# A nanobody against signal recognition particle 19 kDa protein

The starting design is a 119-residue nanobody that rests all three CDR loops and part of its framework against the signal recognition particle 19 kDa protein of a Thermoproteota archaeon. Every structure and binding change described here is computed, not observed. Numbering is sequential along each chain.

Target: MKEKSIILYPVYFNSKCPRSKGRRVSKSRAVKNPTVDEIYKAVRALGLNCTIEKDKHHPARWFEREGRVVVSTTLKKTQLIKEVAKKLQSIRGGK

Starting design: QVKLQESGGGLVQPGGSLRLSCASSVPLSTLLFDGWYRQAPGKQRELVAGIDFDDKLGYADSVKGRFTISRDDAKNTVFLQMNSLTTEDTAVYYCNAIRPSGDPLQHYWGQGTQVTVSS

Modelled complex:
Amino acid sequence: MKEKSIILYPVYFNSKCPRSKGRRVSKSRAVKNPTVDEIYKAVRALGLNCTIEKDKHHPARWFEREGRVVVSTTLKKTQLIKEVAKKLQSIRGGK
Amino acid sequence: QVKLQESGGGLVQPGGSLRLSCASSVPLSTLLFDGWYRQAPGKQRELVAGIDFDDKLGYADSVKGRFTISRDDAKNTVFLQMNSLTTEDTAVYYCNAIRPSGDPLQHYWGQGTQVTVSS
């Protein structure tokens, strides 16, 4: 199986973000203002390798937006997003 | 595709004011983010001010209290009011927008407008 790089943005999982603005999971499966650190932790909990890419010169933190997480996997992006969303909710409190 | 066109740059004395405009070819309501960056000679491009998807505003510490970002949705235009300018504000100012539909997310940039603060 050949691994590929999949990019995950925090807005994919953000319950405050409308789908028209980039949310990729239902609101009931999203979390409020997820961070790249939380997404990293969720991906690692799935047993997958990933790296965080942050914009050192234009920190997005004052917009509650942080870089992106690059995941190496054989999974399809839609399946990865579903699995990461489940783990994010678990990390936030066992939802 | 998004086209962004900046205007309003120029030469101004220290303590002066300028107002930059960024006209967008698409409604601002379709954007995930829109804002202003700047790049001084020999320095890296830095975010100056921006408007998030929930209309939250943000400013770099170096411009807080002096610069104000605003927008006119009917005219698809974002403004940057720059007051109390210093020579440290000399830079090319770029308008930036992010569309939510890209994979990866797509950034769009204007061509830039020069701001020079010199006595």

CDR1 hydrogen-bonds through its backbone to target Lys21, while binder Phe33 and Leu47 cover target Phe63 and Trp62. In CDR3, Leu105 lies against target Tyr9 and Asp103 pairs with target Lys77. Each variant is made from, and compared with, the best design so far, the incumbent.

## Ser29Glu and Ile51Met

The Ser29Glu, Ile51Met variant's predicted affinity falls sharply. In CDR1, Ser29 makes a backbone hydrogen bond to target Lys21, and in CDR2, Ile51 grazes target Phe63. The variant cannot be placed reliably, so its contacts explain nothing and neither change can be singled out. The starting design stays.

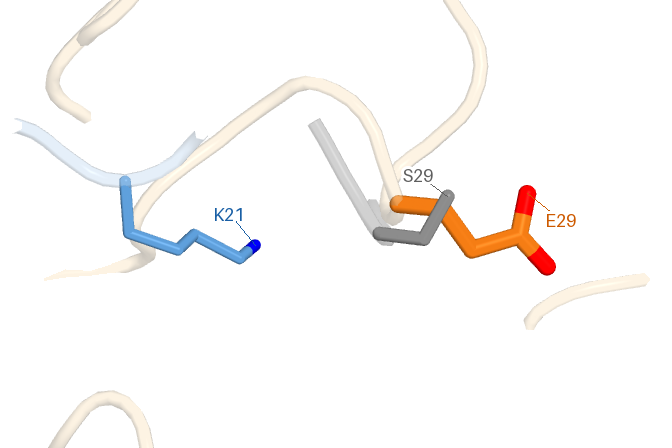
Ser29Glu near target Lys21, laid onto the earlier pose, with the old side chain gray, the new one orange and target residues blue. Throughout, dashed lines are the polar contacts of just the one model drawn; the text counts only contacts that most of the models share.

## Pro100Ile and Pro104Leu

It would seem that Pro100Ile with Pro104Leu leaves predicted affinity far higher. Both are in CDR3. Position 100 trades target Lys21 for Tyr9, while position 104 loosens its contact with target Ile7 and Tyr9. Binder Asp103 gains a salt bridge to target Arg24, and CDR2 adds contacts with target Lys16 and Lys21, though binder Ser29 loses its hydrogen bond.

Proline restricts the backbone, so removing both may let the loop settle better. The pair is carried forward.

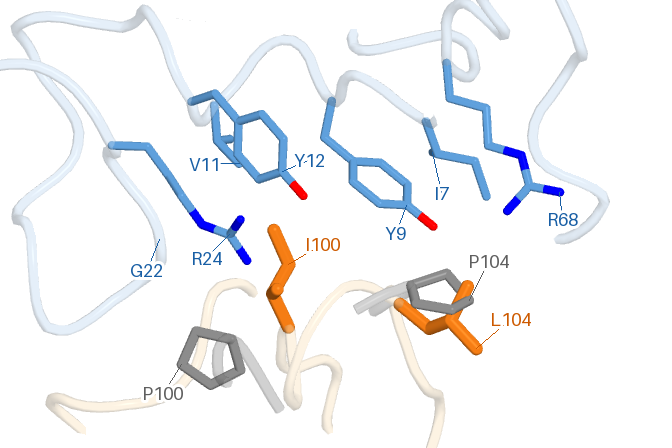
Pro100Ile and Pro104Leu with target Ile7, Tyr9, Val11, Tyr12, Gly22, Arg24 and Arg68.

## Leu32Asn

In the Leu32Asn variant, modelled recognition of the target is poorer than in the incumbent. This CDR1 leucine sits against target Val11 and Lys21. With asparagine the binder docks differently, and the residue meets target Gly47 instead. A polar amide probably cannot replace leucine's hydrophobic fit, and the change is dropped.

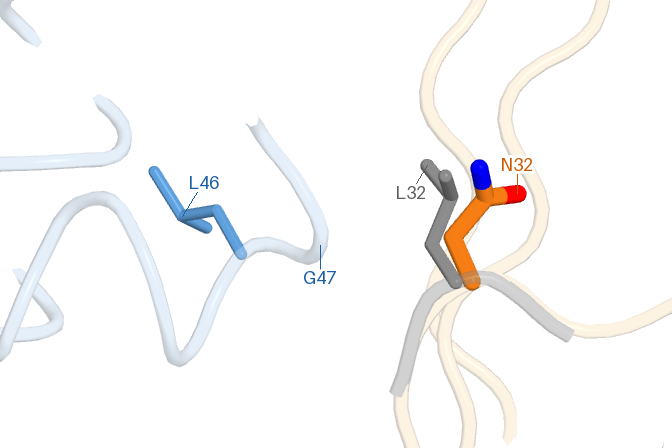
Leu32Asn with target Leu46 and Gly47, the old binder laid onto the new pose.

## Leu28Asp and Thr30Gln

Bearing Leu28Asp and Thr30Gln in CDR1, the binder is predicted to bind about as strongly as before. Leu28 only brushes target Lys21, whereas aspartate forms a salt bridge and a backbone hydrogen bond with it. Position 30 stays peripheral, near target Ser20. Binder Phe53 loses its own hydrogen bond to that lysine, which may offset the new pairing. The incumbent stays.

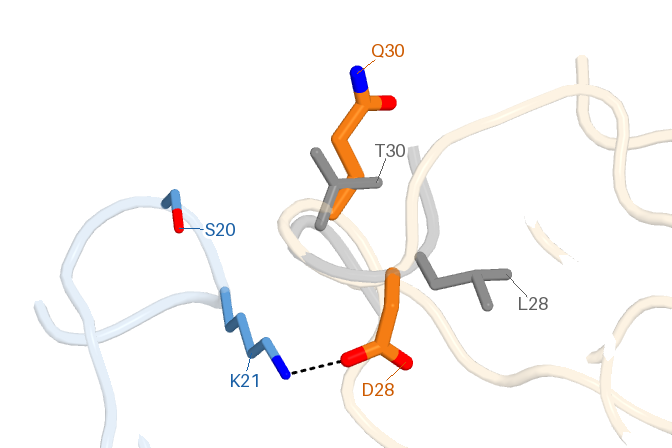
Leu28Asp and Thr30Gln beside target Ser20 and Lys21.

## Leu31Ile and Gly58Val

The Leu31Ile and Gly58Val changes together seem to help predicted binding. Position 31 in CDR1 keeps its backbone hydrogen bond to target Lys21. In CDR2, Gly58 hardly reaches target Trp62 and Phe63, but valine rests against the tryptophan.

The pose shifts, bringing binder Phe33 onto that same ring and binder Phe53 onto target Asn14, at the cost of some other contacts. Better burial of the tryptophan is a plausible reason, though neither change is tested alone. Both are kept.

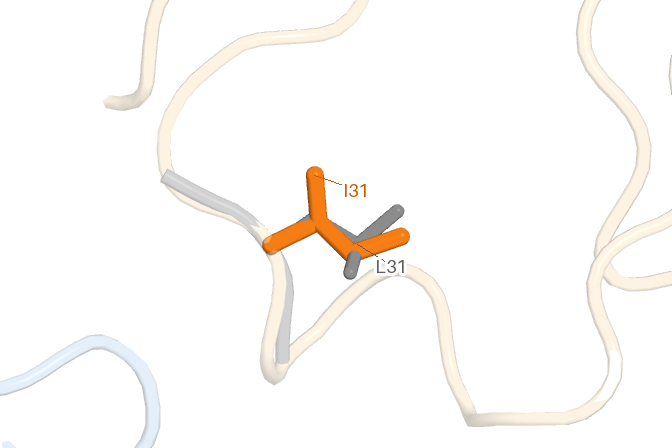
Leu31Ile, with no target residue close enough to be drawn.

## Ile98Val

The computed binding call for Ile98Val is a gain. At the base of CDR3, isoleucine has no persistent target contact, yet the smaller valine reaches target Phe63. Framework Gln44 and Trp109 gain contacts with target Pro59 and Ala60, while binder Asp103 releases target Arg24. Trimming a methyl group may let the surfaces close more snugly. This variant becomes the incumbent.

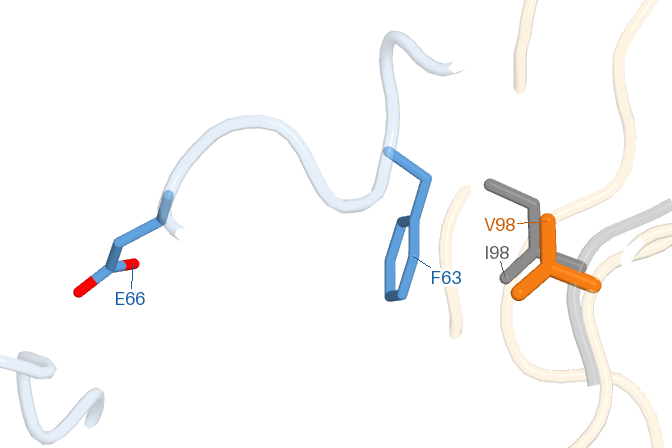
Ile98Val with target Phe63 and Glu66.

## Ser29Arg

The Ser29Arg variant's predicted affinity decreases. The backbone at binder position 29 now hydrogen-bonds to target Ser20, with either side chain. However, binder Leu32, Gln44 and Leu47 lose target Phe63, Pro59 and Trp62, respectively. A long side chain here may disturb the seating, which would also fit the earlier variant containing Ser29Glu. Serine stays.

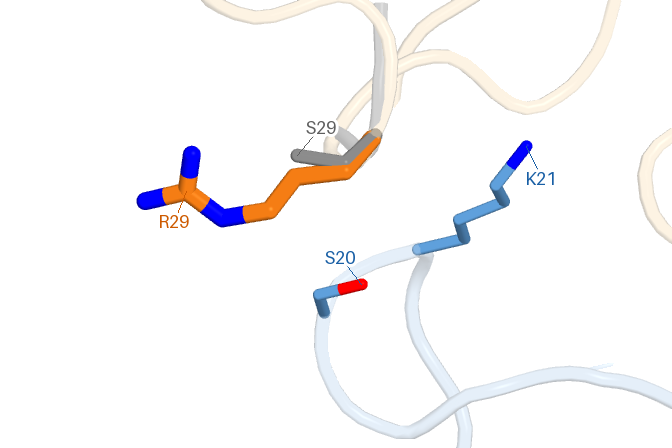
Ser29Arg beside target Ser20 and Lys21.

## Thr30Glu

It would seem that Thr30Glu leaves predicted affinity about where it was. Threonine and glutamate both skim target Ser20 and Lys21, and the new charge forms no salt bridge. Binder Gln44 loses target Pro59 with little apparent cost. The change is not kept.

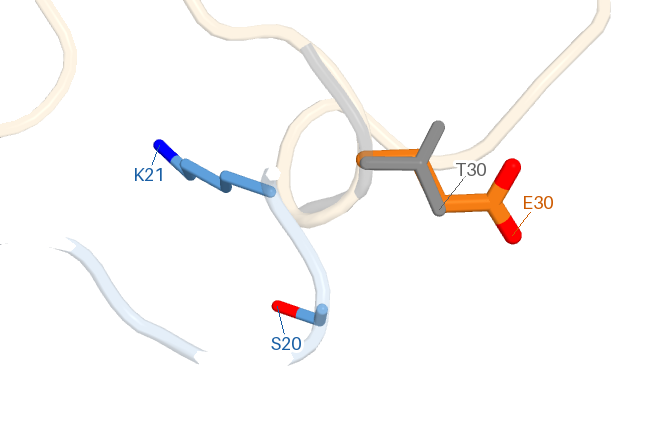
Thr30Glu beside target Ser20 and Lys21.

## Thr30Glu and His107Asp

In the Thr30Glu, His107Asp variant, modelled recognition is far poorer than in the incumbent. In CDR3, His107 lies against target Arg61, but the variant yields no dependable pose to compare. Since Thr30Glu alone is roughly neutral, suspicion falls on His107Asp, or on the combination. Aspartate might seem a natural partner for arginine, but it lacks the ring that may matter here. Both changes are discarded.

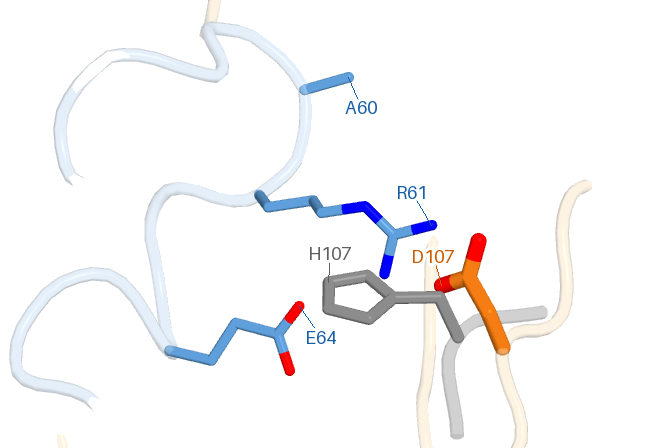
His107Asp, laid onto the earlier pose, with target Ala60, Arg61 and Glu64.

## Leu105Asp

Bearing Leu105Asp, the binder is predicted to bind much less strongly. This CDR3 leucine nestles against target Tyr9, Phe63 and Glu64, with a backbone hydrogen bond to the tyrosine. The variant's placement is too uncertain to read, but an acid is probably ill suited to a site between aromatic rings and another acid. Leucine stays.

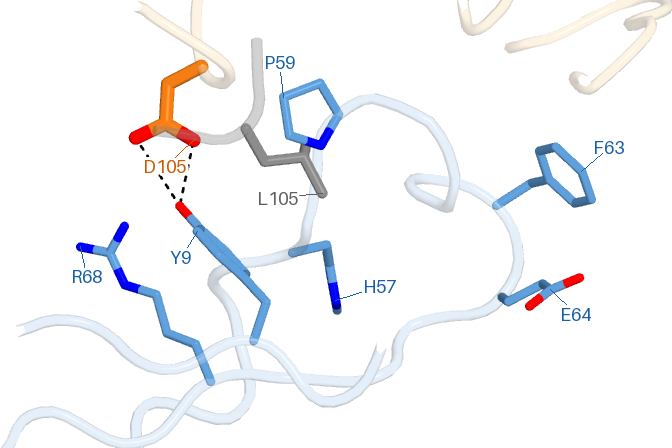
Leu105Asp with target Tyr9, His57, Pro59, Phe63, Glu64 and Arg68.

## Leu32Val and Val58Gly

The Leu32Val and Val58Gly changes together seem to hurt predicted binding. Binder Leu32 spans target Val11, Lys21 and Phe63, but the shorter valine retains only the lysine. Glycine at binder position 58 gives up the close contact with target Trp62, as does binder Phe33.

The pose shifts and binder Asp52 gains a salt bridge to target Arg65, apparently too little to repay the lost hydrophobic contact. Neither change is kept.

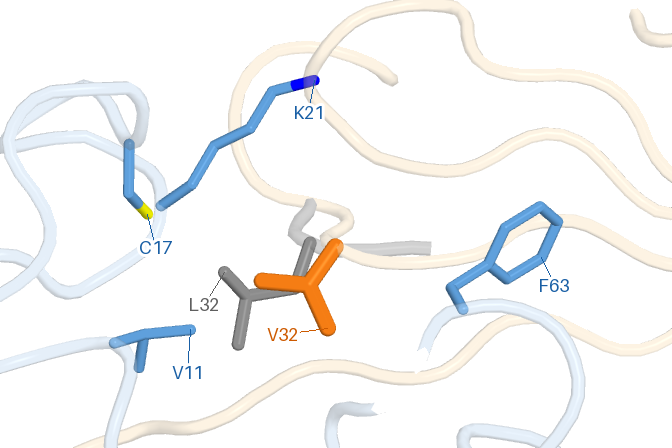
Leu32Val with target Val11, Cys17, Lys21 and Phe63.

## Leu105Phe

The computed binding call for Leu105Phe is a large loss. Phenylalanine keeps leucine's contacts with target Tyr9, Phe63 and Glu64, along with the backbone hydrogen bond, so the contacts do not explain the result. The site may need leucine's particular size and shape as well as its hydrophobicity. The incumbent stays.

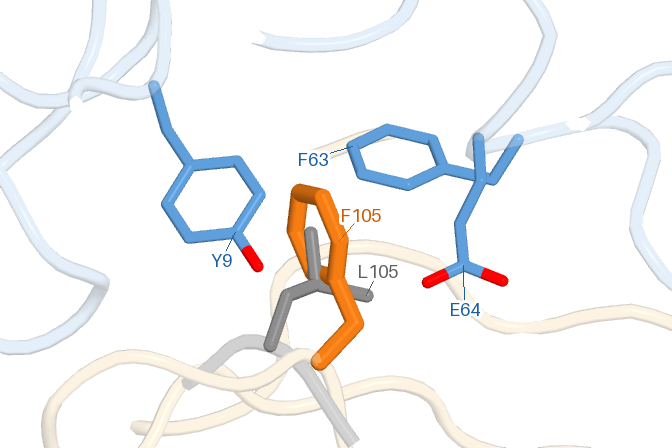
Leu105Phe with target Tyr9, Phe63 and Glu64.

## Val58Gly and Leu104Pro

The Val58Gly, Leu104Pro variant's predicted affinity decreases. Both changes restore starting residues. Glycine again loosens the contact with target Trp62, while proline, like leucine, only grazes target Ile7, Tyr9 and Arg68.

In the shifted pose, binder Ile31 and Leu32 let go of target Lys21, and Leu32 also leaves target Phe63. Both variants containing Val58Gly shift and lose ground, which suggests that valine steadies the seating, though neither isolates it. The pair is dropped.

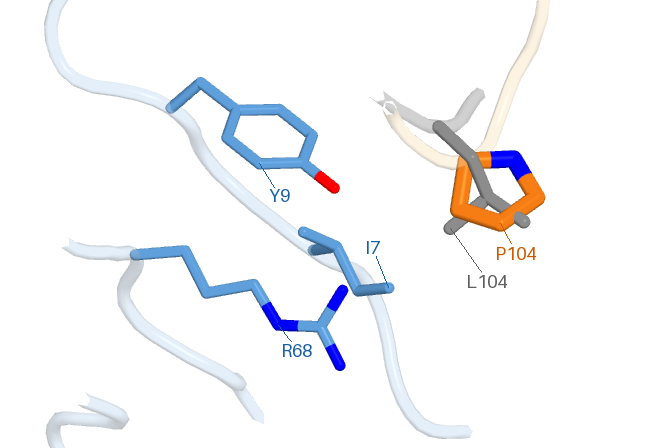
Leu104Pro with target Ile7, Tyr9 and Arg68.

## Ile31Glu and Leu105Asp

It would seem that Ile31Glu with Leu105Asp leaves predicted affinity far lower. Binder position 31 keeps its backbone hydrogen bond to target Lys21. Asp105 still touches and hydrogen-bonds to target Tyr9, but it loses target Phe63 and sits close to the like charge of target Glu64. Leu105Asp alone already causes a large predicted loss, so little can be said about Ile31Glu. Neither is carried forward.

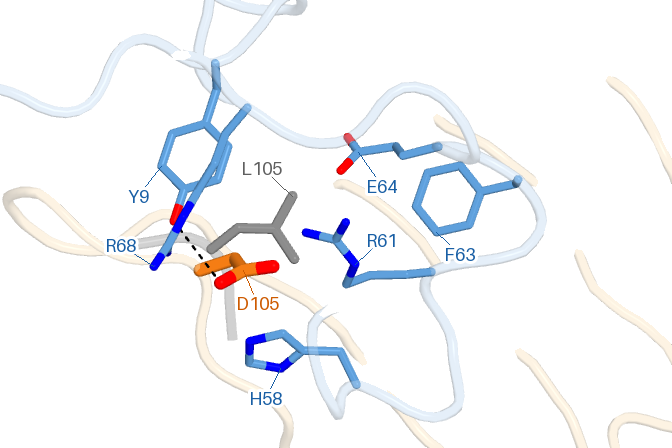
Leu105Asp with target Tyr9, His58, Arg61, Phe63, Glu64 and Arg68.

## Thr30Ser

In the Thr30Ser variant, modelled recognition is poorer than in the incumbent. Serine skims target Ser20 and Lys21 just as threonine does. Elsewhere contacts are reshuffled, with binder Leu32 losing target Phe63 and binder Phe53 losing target Asn14. Since glutamate is tolerated here, the local contacts offer no clear explanation. Threonine stays.

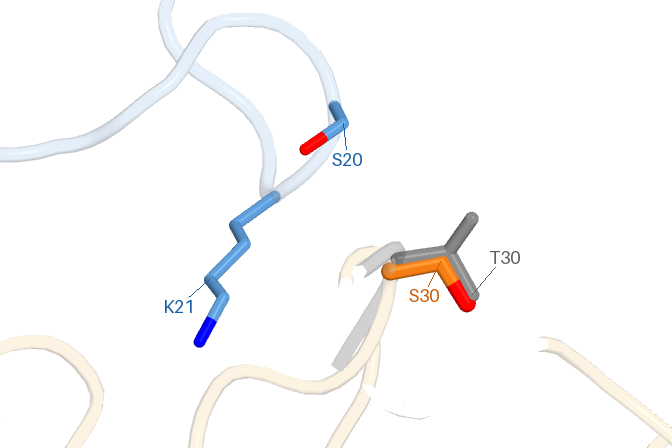
Thr30Ser beside target Ser20 and Lys21.

## Leu32Phe

Bearing Leu32Phe, the binder is predicted to bind far less strongly. The ring keeps target Val11 but loses target Lys21 and Phe63, and neighbouring Ile31 loses its backbone hydrogen bond. New CDR3 contacts do not compensate. Taken with the asparagine and valine variants, this suggests a site that needs a hydrophobic side chain of leucine's dimensions. The change is discarded.

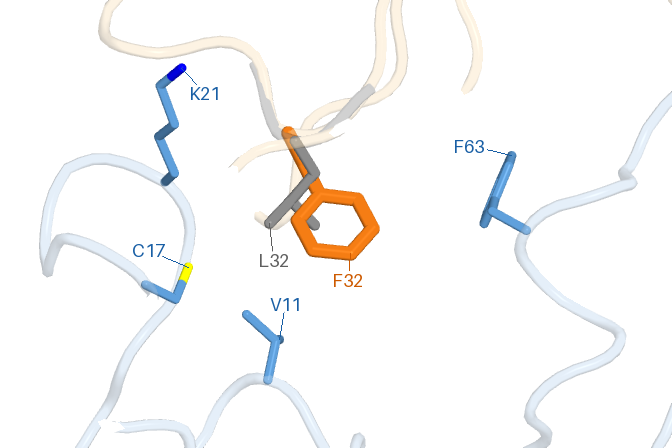
Leu32Phe with target Val11, Cys17, Lys21 and Phe63.

## The final design

The best design is the Ile98Val variant, which also carries Leu31Ile, Gly58Val, Pro100Ile and Pro104Leu. Its interface is modelled with confidence, and its predicted binding is far better than the starting design's.

Final design: QVKLQESGGGLVQPGGSLRLSCASSVPLSTILFDGWYRQAPGKQRELVAGIDFDDKLVYADSVKGRFTISRDDAKNTVFLQMNSLTTEDTAVYYCNAVRISGDLLQHYWGQGTQVTVSS

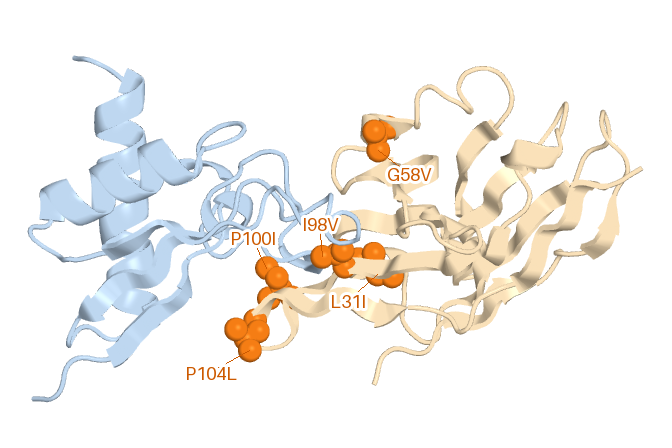
The final complex, with the target pale blue, the binder pale orange and side chains that differ from the start as orange spheres.

## What this target wants

The predictions favor close hydrophobic cover of target Trp62 and Phe63, supplied by binder Leu32, Phe33, Leu47, Phe53, Val58, Val98 and Leu105. Leucine is preferred at binder positions 32 and 105 over every replacement tried, polar or aromatic. Valine suits position 98 and probably 58, and CDR3 fares better with Ile100 and Leu104 together than with two prolines.

Around this core, the favored design makes backbone hydrogen bonds to target Tyr9, Ser20, Lys21 and Arg24, and pairs binder Asp54 and Asp103 with target Lys16 and Lys77. Extra acids on the CDR1 rim bring no predicted gain. The predictions argue against aspartate at binder position 105 and probably 107, arginine at 29 and serine at 30, and against giving up hydrophobic fit to gain a salt bridge.